# Lab notebook: a nanobody against an OmpA-like domain

The target is an OmpA-like domain-containing protein from Phyllobacterium brassicacearum; the chain used here may be one domain of it. The binder is a nanobody of 113 residues. Every structure and every binding outcome below is a computed estimate drawn from predicted interfaces; none has been measured. Residues are numbered sequentially along each chain as shown.

Target sequence: MSLPGDVLFAFDSDAVSKNAEPALEKITRFIASVPAGVVVVEGHTDSVGTQAYNHDLSRRRARSVAAWLTAHGVPEARLTERGKGEGEPVATNETEAGKATNRRVDFIVPK

Starting nanobody: QVQLQESGGGLVQPGGSLRLSCAASGTIVEDAYMGWYRQAPGKERELVASIISAENIKYAESVEGRFTISRDNVKNTLYLQMNSLKPEDTAMYYCRDLYYKSWGQGTQVTVSS

Modelled complex:
């Protein structure tokens, strides 16, 4: 399951947007519905910027989302976070639509 | 490094009140996602209250209506006002910065007649 970065964050930011809260409430319920085990919160960027910058931004974004989920009742033992920067695209980085698709946070369930 | 120091615990009779304080350094409480946890003997730590903003505060069902989380941004301090205390509230109480994942040392609350 994935959420668009443009919904979750303002441009070049790791602070969770107020506009993202309804979607994150759904993620809270989704995590409660899946088997016990660790859900990975994984940040991703497009290819704009350096690899080092994007890795750090994606990590900070994943951490912010994990902290938000914890504040809303998801047990910390159910969560881990990591950033992948631009290194795992799911669409082309040569179009704005593809870049928008790559700017995302993935929620990777156990098994 | 984020450093958190809790105070304000103690022994109190059922129905009594306590206010816990958490002095913070290395983080700005106004901007931080903060929480209060408790750990009763033989149990895991559980989140009892969290604050993301003045408009985004959450409580565990067991404490809602009795506990109030707040902060003093001038003192960079997080508070937990605990009213109508019950024996079930007996626990070590911990302050936490949820982003940096830092813990305080804890302050003991004992509710006993």
């Amino acid at each position: 399951m994935s959420l668009p970065g443009d919904v979750l964050f303002a441009f070049d930011s790791d602070a969770v947007s107020k506009n993202a809260e309804p979607a994150l409430e759904k993620i809270t319920r989704f995590i409660a519905s899946v088997p016990a085990g660790v859900v990975v919160v994984e940040g991703h960027t497009d290819s704009v910027g350096t690899q080092a910058y994007n890795h750090d931004l994606s990590r900070r974004r994943a951490r912010s989302v994990a902290a938000w989920l914890t504040a809303h009742g998801v047990p910390e033992a159910r969560l881990t976070e990591r950033g992948k920067g631009e290194g795992e695209p799911v669409a082309t980085n040569e179009t704005e639509a593809g870049k928008a698709t790559n700017r995302r946070v993935d929620f990777i369930v156990p098994k | 490094q984020v450093q958190l120091q809790e105070s304000g615990g103690g022994l109190v009779q059922p129905g009594g009140s306590l206010r816990l304080s958490c002095a913070a350094s290395g983080t700005i409480v106004e901007d931080a996602y903060m929480g209060w946890y408790r750990q009763a003997p033989g149990k895991e730590r559980e989140l009892v209250a969290s604050i993301i903003s003045a408009e985004n505060i959450k409580y565990a069902e067991s404490v809602e209506g009795r506990f109030t989380i707040s902060r003093d941004n001038v003192k960079n301090t997080l508070y937990l006002q605990m009213n109508s205390l019950k024996p079930e509230d007996t626990a070590m109480y911990y302050c936490r910065d949820l982003y940096y994942k830092s813990w305080g040392q804890g302050t003991q609350v004992t509710v006993s007649s």

## The site

The nanobody faces a largely helical surface of the target. Its center is A67, W68, T70 and A71, with H72 beside them: small and greasy residues around one large aromatic ring. Charge surrounds this patch, with K18, R60 and R63 basic and E21, E25, E76 and E81 acidic.

In the starting model, binder residues Y33 (CDR1), I52 (CDR2) and L98 (CDR3) rest against the central patch. S50 (CDR2) uses its side chain to hydrogen-bond the backbone of target A71. N56 (CDR2) hydrogen-bonds E21 and H72, and K58 (CDR2) lies against H72. In CDR3, R96 and K101 form salt bridges with E76 and E81, while Y99 covers R63 and S64. From the framework, Y37 hydrogen-bonds E76 and L47 touches A71.

Each trial is compared with the incumbent, the best design so far.

## Trial 1: Y33M

Binder Y33, in CDR1, lies against target A67 and W68. The substitution replaces its aromatic ring with methionine's flexible, greasy chain.

Note on Y33M: predicted binding goes up, and M33 is carried forward. The new side chain keeps A67 and W68 and adds S64. A likely reason is that a flexible, nonpolar chain suits this greasy surface better than a ring with a polar hydroxyl.

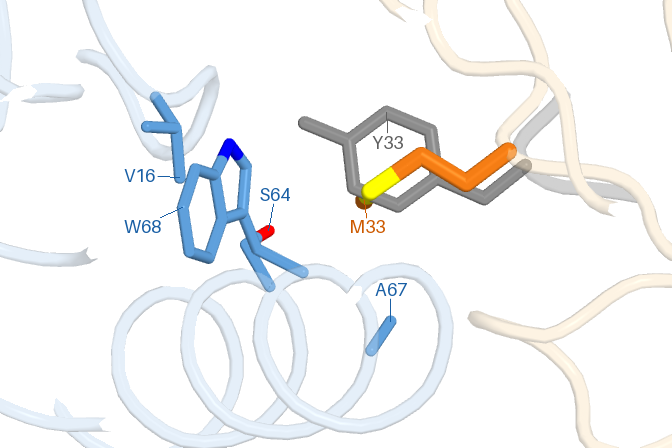
Close-up of Y33M, with the old side chain gray, the new one orange, and target residues V16, S64, A67 and W68 blue. These views use one predicted model apiece and draw its polar contacts as dashes; some don't hold up in repeat predictions, and the text doesn't count them.

## Trial 2: S50Y + Y99N

S50 hydrogen-bonds the backbone of target A71 and touches that residue. Y99, in CDR3, covers R63 and S64. One substitution puts a large ring in place of a small side chain; the other removes a ring.

The predicted grip of the S50Y + Y99N variant on the target loosens greatly, so the incumbent stays. The model finds no trustworthy placement for either new residue. Tyrosine may be too bulky for the space serine occupies beside A71, but the pair cannot be separated here.

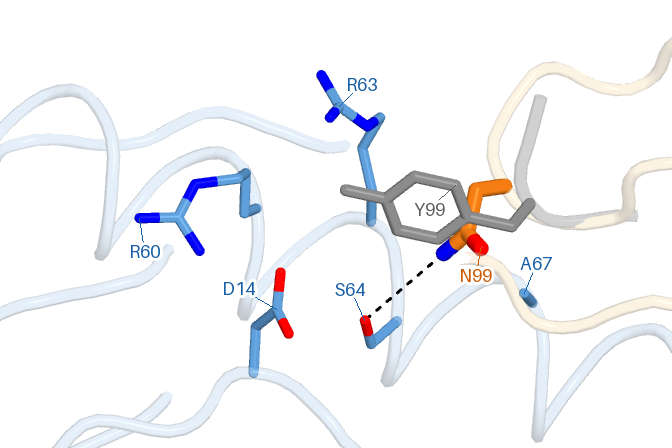
Close-up of Y99N, with target residues D14, R60, R63, S64 and A67.

## Trial 3: R96F + L98Y

Both positions are in CDR3. R96 forms a salt bridge with target E76, and L98 rests against A67, T70 and A71.

Under R96F + L98Y, binding to the target is predicted to be worse, and neither substitution is kept. Y98 holds all three of leucine's contacts, while F96 only grazes E76. Contacts from M33 to S64, and from L47 and S50 to A71, also disappear. The lost charge pairing is a plausible cause, since phenylalanine cannot answer a glutamate, though Y98 may contribute.

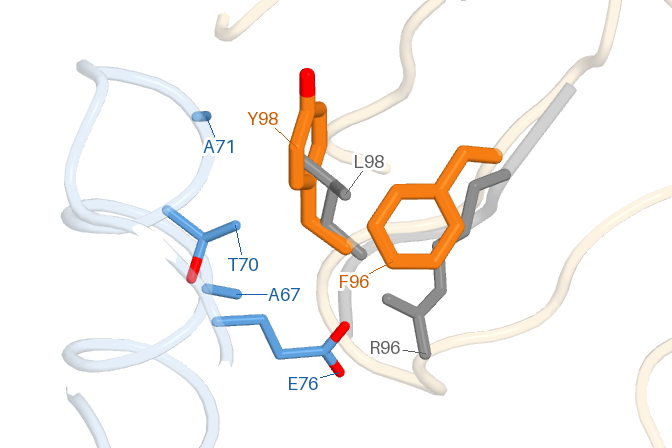
Close-up of R96F and L98Y, with target residues A67, T70, A71 and E76.

## Trial 4: S50P + N56A

Both positions are in CDR2. S50 makes its hydrogen bond to the backbone of A71, and N56 hydrogen-bonds E21 and H72. Neither replacement side chain can form a hydrogen bond.

It seems that the S50P + N56A variant binds the target less strongly than the incumbent, by prediction, and the incumbent stands. P50 still touches A71, but A56 reaches nothing steadily, and K58 loses H72. The missing polar contacts probably matter, without showing which substitution costs more.

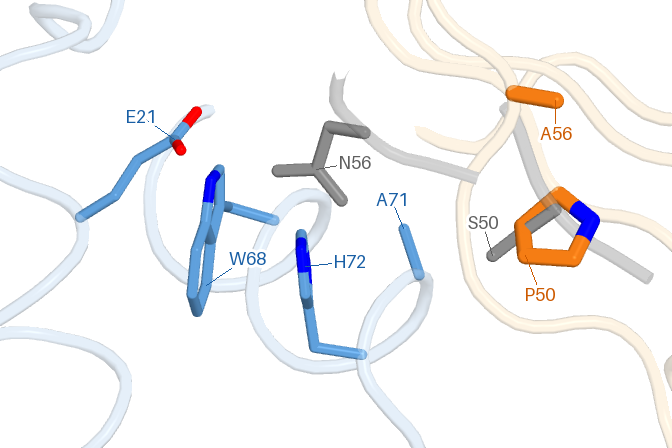
Close-up of S50P and N56A, with target residues E21, W68, A71 and H72.

## Trial 5: K58S + Y99W

K58, in CDR2, lies along target H72, and Y99 covers R63 and S64. The first substitution shortens the side chain and removes its charge; the second exchanges one aromatic residue for a larger one.

Note on K58S + Y99W: predicted binding goes down, by a large margin, and both are dropped. Neither new residue is placed reliably. Serine is probably too short to replace lysine's reach to H72, but tryptophan's extra size could equally be at fault.

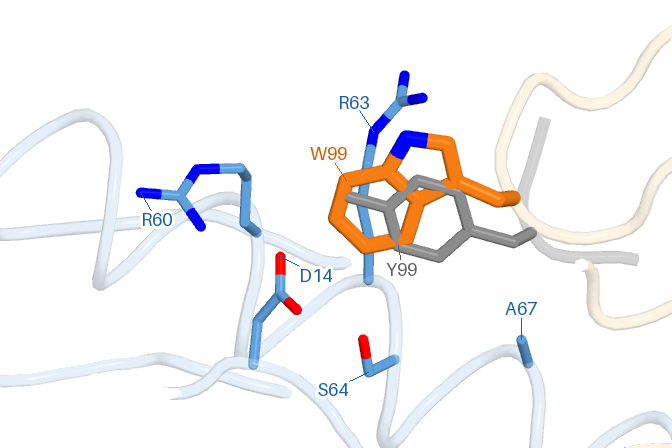
Close-up of Y99W, with target residues D14, R60, R63, S64 and A67.

## Trial 6: I52T + L98I

I52, in CDR2, touches target W68, A71 and H72. L98 covers A67, T70 and A71. Threonine brings a hydroxyl to the first position, while isoleucine only rearranges the greasy shape at the second.

The predicted grip of the I52T + L98I variant loosens greatly, and the incumbent is unchanged. No dependable pose remains to read contacts from. Threonine's polarity against a greasy surface is the likelier problem, although this pair alone does not prove it.

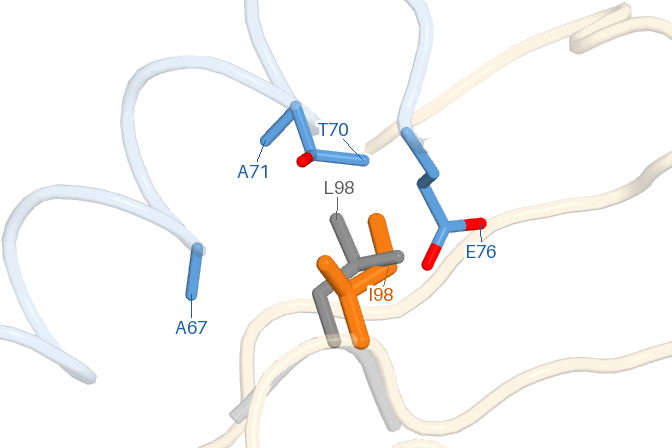
Close-up of L98I, with target residues A67, T70, A71 and E76.

## Trial 7: M33I + L98I

M33 touches target S64, A67 and W68, and L98 again covers A67, T70 and A71. Both substitutions put a branched, greasy side chain in place of another greasy one.

Under M33I + L98I, binding to the target is predicted to be better, and both are carried forward. I98 keeps leucine's contacts, while I33 retains only A67. Elsewhere, the backbone of Y99 gains a hydrogen bond to R63, and K101 comes against R63 despite their like charges; I52 loses H72. These mixed changes do not clearly explain the gain. They do show that isoleucine at 98 can be tolerated.

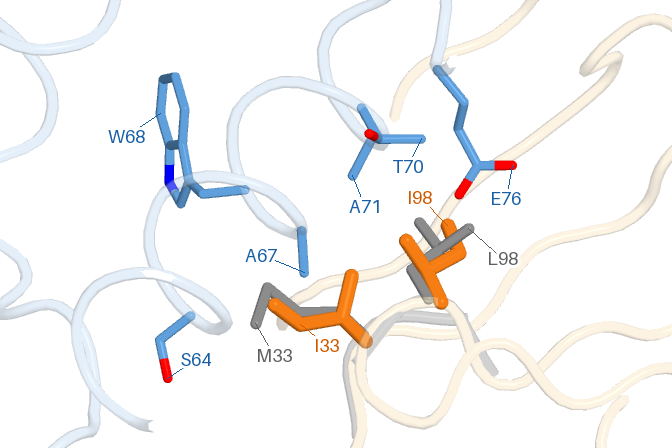
Close-up of M33I and L98I, with target residues S64, A67, W68, T70, A71 and E76.

## Trial 8: I33V + Y99L

I33 touches target A67. Y99 covers R63, S64 and A67, and its backbone hydrogen-bonds R63. One substitution trims a greasy side chain slightly; the other removes the aromatic ring.

It seems that the I33V + Y99L variant binds the target far less strongly than the incumbent, by prediction, so neither is kept. The model offers no pose worth trusting. Losing the ring beside R63 is the larger chemical change and perhaps the costlier one, but the two are not isolated.

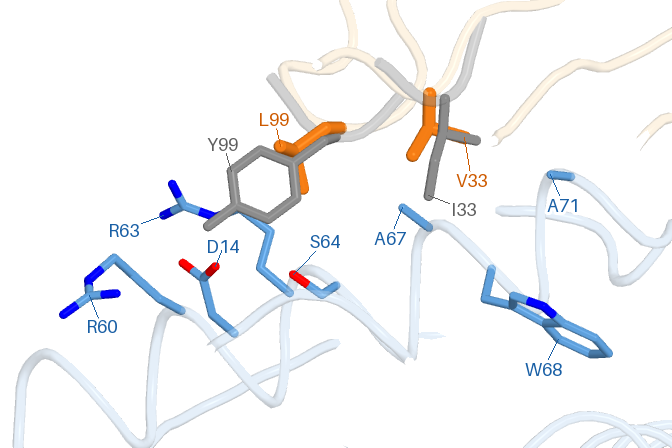
Close-up of I33V and Y99L, with target residues D14, R60, R63, S64, A67, W68 and A71.

## Trial 9: I98F + Y100S

I98 covers target A67, T70 and A71. Its CDR3 neighbor Y100 has no steady contact with the target. The pair adds a ring at 98 and removes one at 100.

Note on I98F + Y100S: predicted binding goes up, and both are carried forward. F98 keeps the same three contacts, and S100 only brushes R63. I33 gains W68, I52 regains H72, and Y37 recovers its hydrogen bond to E76, while L47 loses A71, N56 its bond to H72, and K101 its contact with R63. Phenylalanine's larger greasy surface may help, though Y100S shares any credit.

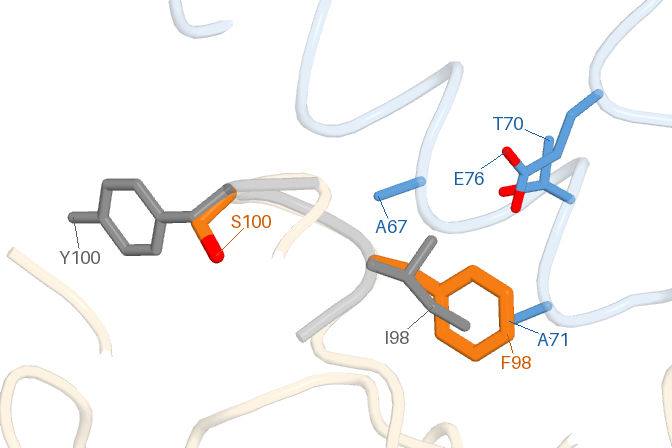
Close-up of I98F and Y100S, with target residues A67, T70, A71 and E76.

## Trial 10: I33M + I52V

I33 touches target A67 and W68, and I52 touches W68, A71 and H72. Methionine returns at 33, while valine makes 52 slightly smaller.

The predicted grip of the I33M + I52V variant tightens, and both are carried forward. M33 holds A67 and W68. V52 keeps only H72, yet N56 regains its hydrogen bond to H72. A smaller residue at 52 may leave N56 better placed, but the credit cannot be divided.

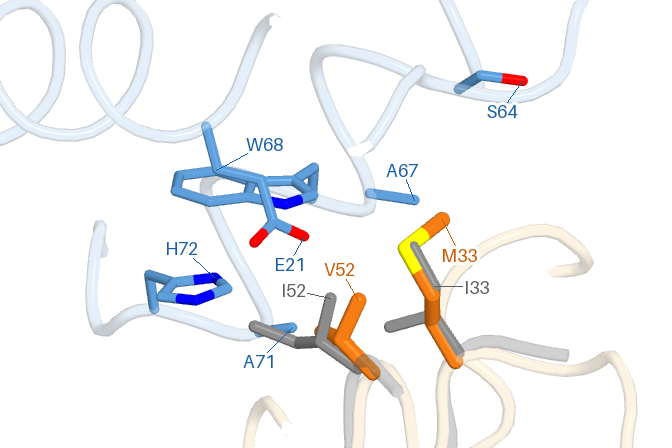
Close-up of I33M and I52V, with target residues E21, S64, A67, W68, A71 and H72.

## Trial 11: N56T + F98V

N56 hydrogen-bonds target E21 and H72, and F98 covers A67, T70 and A71. Threonine stays polar but changes shape; valine is much smaller than phenylalanine.

Under N56T + F98V, binding to the target is predicted to be far worse, and the incumbent stays. Neither residue settles into a believable position. Valine probably fills too little of the space under F98, while the share owed to threonine is unknown.

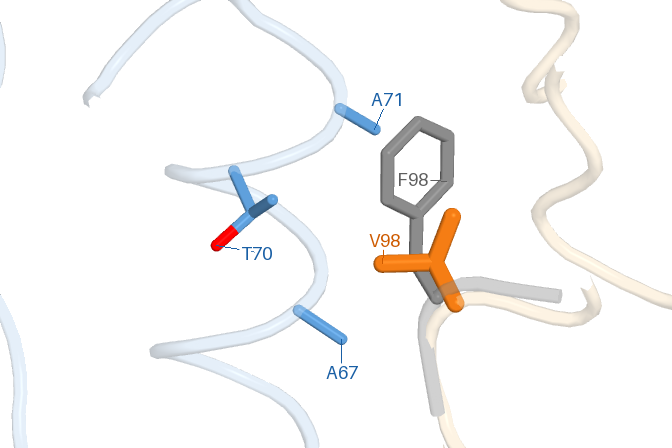
Close-up of F98V, with target residues A67, T70 and A71.

## Trial 12: M33S

This substitution stands alone. M33 rests against target A67 and W68, and serine is both shorter and polar.

It seems that the M33S variant binds the target far less strongly than the incumbent, by prediction, so M33 stays. S33 makes no steady contact at all. With nothing else altered, the loss belongs to this position, probably because serine offers neither the length nor the greasy surface to meet A67 and W68.

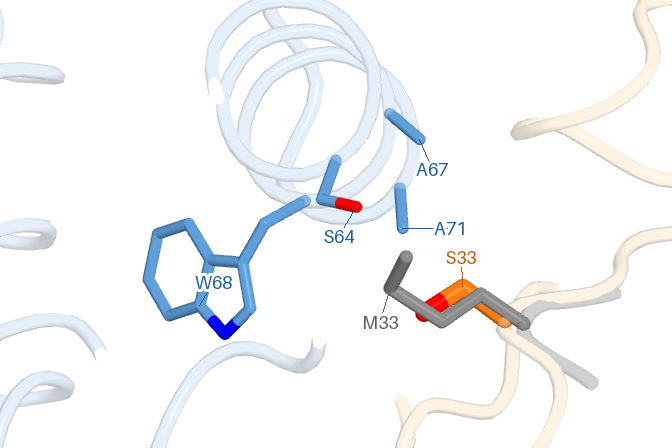
Close-up of M33S, with target residues S64, A67, W68 and A71.

## Trial 13: S50Q + E55Y

S50 hydrogen-bonds the backbone of target A71. E55, also in CDR2, forms a salt bridge with K18. Glutamine is longer than serine, and tyrosine carries no negative charge.

Note on S50Q + E55Y: predicted binding goes down, by a large margin, and both are dropped. The modelled pose is too uncertain to give contacts. Excess length at 50 and a lost charge pairing at 55 are both reasonable suspects.

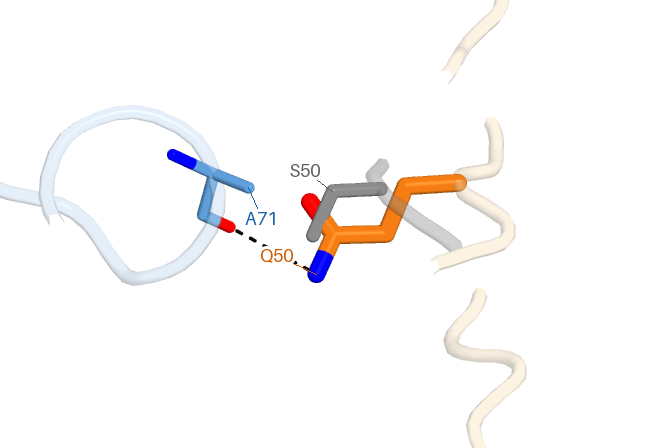
Close-up of S50Q, with target residue A71.

## Trial 14: N56Y

Another single substitution: N56, which hydrogen-bonds target E21 and H72, becomes a much larger aromatic residue.

The predicted grip of the N56Y variant loosens greatly, and N56 stays. Yet Y56 lies against E21 and H72 and hydrogen-bonds E25 and H72, so the contacts do not explain the loss. Tyrosine's bulk may carry a cost that a contact list misses.

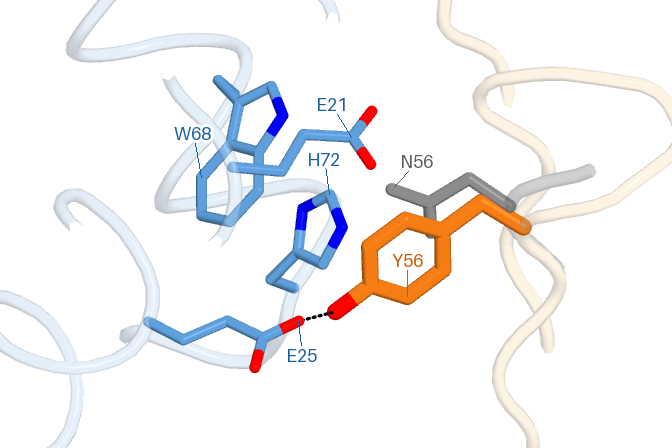
Close-up of N56Y, with target residues E21, E25, W68 and H72.

## Trial 15: S50A + F98L

S50 both touches target A71 and hydrogen-bonds its backbone. F98 covers A67, T70 and A71. Alanine removes serine's hydroxyl, and leucine replaces a ring with a smaller greasy chain.

Under S50A + F98L, binding to the target is predicted to be worse, and neither is kept. A50 still touches A71 but has no hydrogen bond; L98 loses T70, while L47 gains A71. The missing hydrogen bond and the smaller side chain may both contribute.

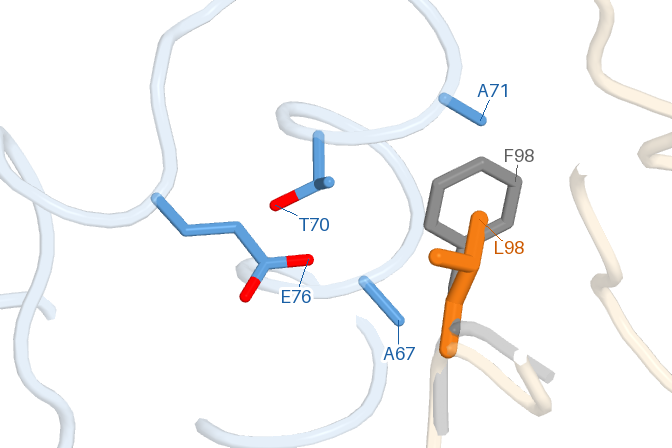
Close-up of F98L, with target residues A67, T70, A71 and E76.

## Trial 16: K58R + S100K

K58 lies along target H72, and S100 has no steady contact. Arginine preserves the positive charge at 58; lysine adds one at 100.

It seems that the K58R + S100K variant binds the target about as strongly as the incumbent, by prediction, and the incumbent is retained. R58 keeps H72, K100 only brushes R63, and K101 comes against R63. Similar size and equal charge probably make arginine an acceptable stand-in at 58.

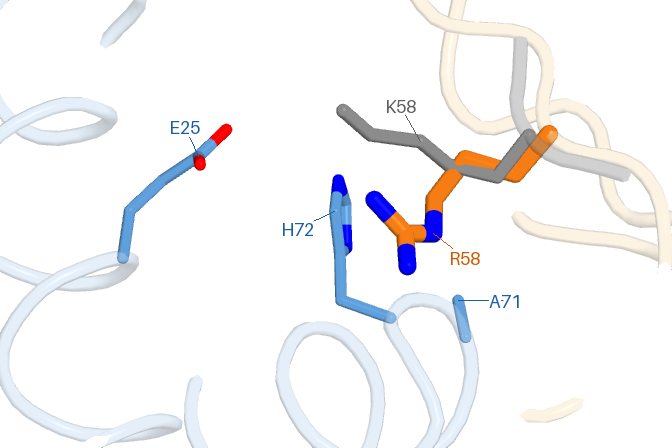
Close-up of K58R, with target residues E25, A71 and H72.

## Trial 17: M33Y + F98L

M33 touches target A67 and W68, and F98 covers A67, T70 and A71. Tyrosine restores the starting residue at 33, and leucine does the same at 98.

Note on M33Y + F98L: predicted binding goes down, by a large margin, and both are dropped. No reliable pose supports a contact reading. Giving up two well-matched greasy side chains together is the probable trouble, with the shares unresolved.

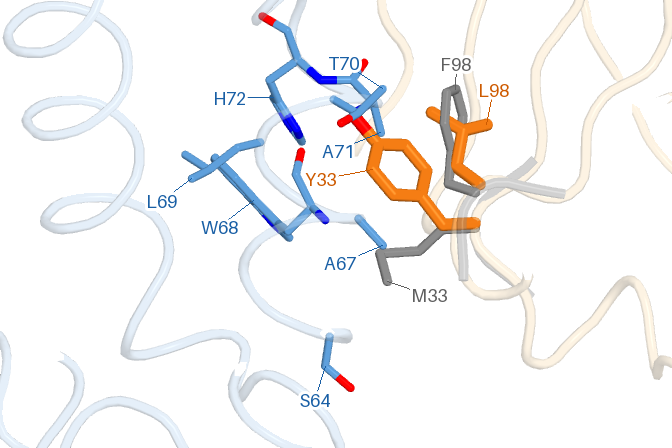
Close-up of M33Y and F98L, with the variant laid onto the earlier design's pose and target residues S64, A67, W68, L69, T70, A71 and H72.

## The best design

The overall best is the incumbent from trial 10. It differs from the start by Y33M, I52V, L98F and Y100S, and is predicted to bind far better than the start.

Final nanobody: QVQLQESGGGLVQPGGSLRLSCAASGTIVEDAMMGWYRQAPGKERELVASIVSAENIKYAESVEGRFTISRDNVKNTLYLQMNSLKPEDTAMYYCRDFYSKSWGQGTQVTVSS

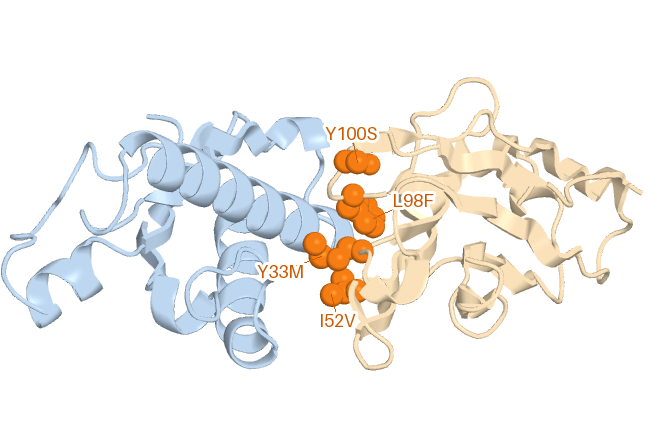
The whole final complex, with the target pale blue, the binder pale orange, and the side chains that differ from the start as orange spheres.

## What this target wants from a binder

The predictions favor a greasy center held in place by polar and charged contacts. At 33, a long nonpolar side chain suits A67 and W68: methionine beats tyrosine when tested alone, and serine fails badly. At 98, a large greasy residue suits A67, T70 and A71; phenylalanine is in the best design, though every change there came with a partner. At 52, valine and isoleucine both appear in successful designs, while threonine appears only in a failed pair.

Around that center, the predictions favor a small serine at 50, able to hydrogen-bond the backbone of A71; every replacement tried there sits in a weaker pair. Asparagine at 56 suits E21 and H72, and tyrosine there is harmful even alone. Position 58 favors a long, positively charged side chain beside H72. Tyrosine at 99 is best left beside R63 and S64, since all three pairs that change it fare far worse.

Charge should oppose charge: R96 with E76, E55 with K18, and K101 with E81. The first two were disturbed only within pairs, and K101 was never changed, so their individual weight remains uncertain. What to avoid is polarity or lost bulk at the greasy center, oversized side chains at 50 and 56, and the assumption that more contacts mean stronger predicted binding.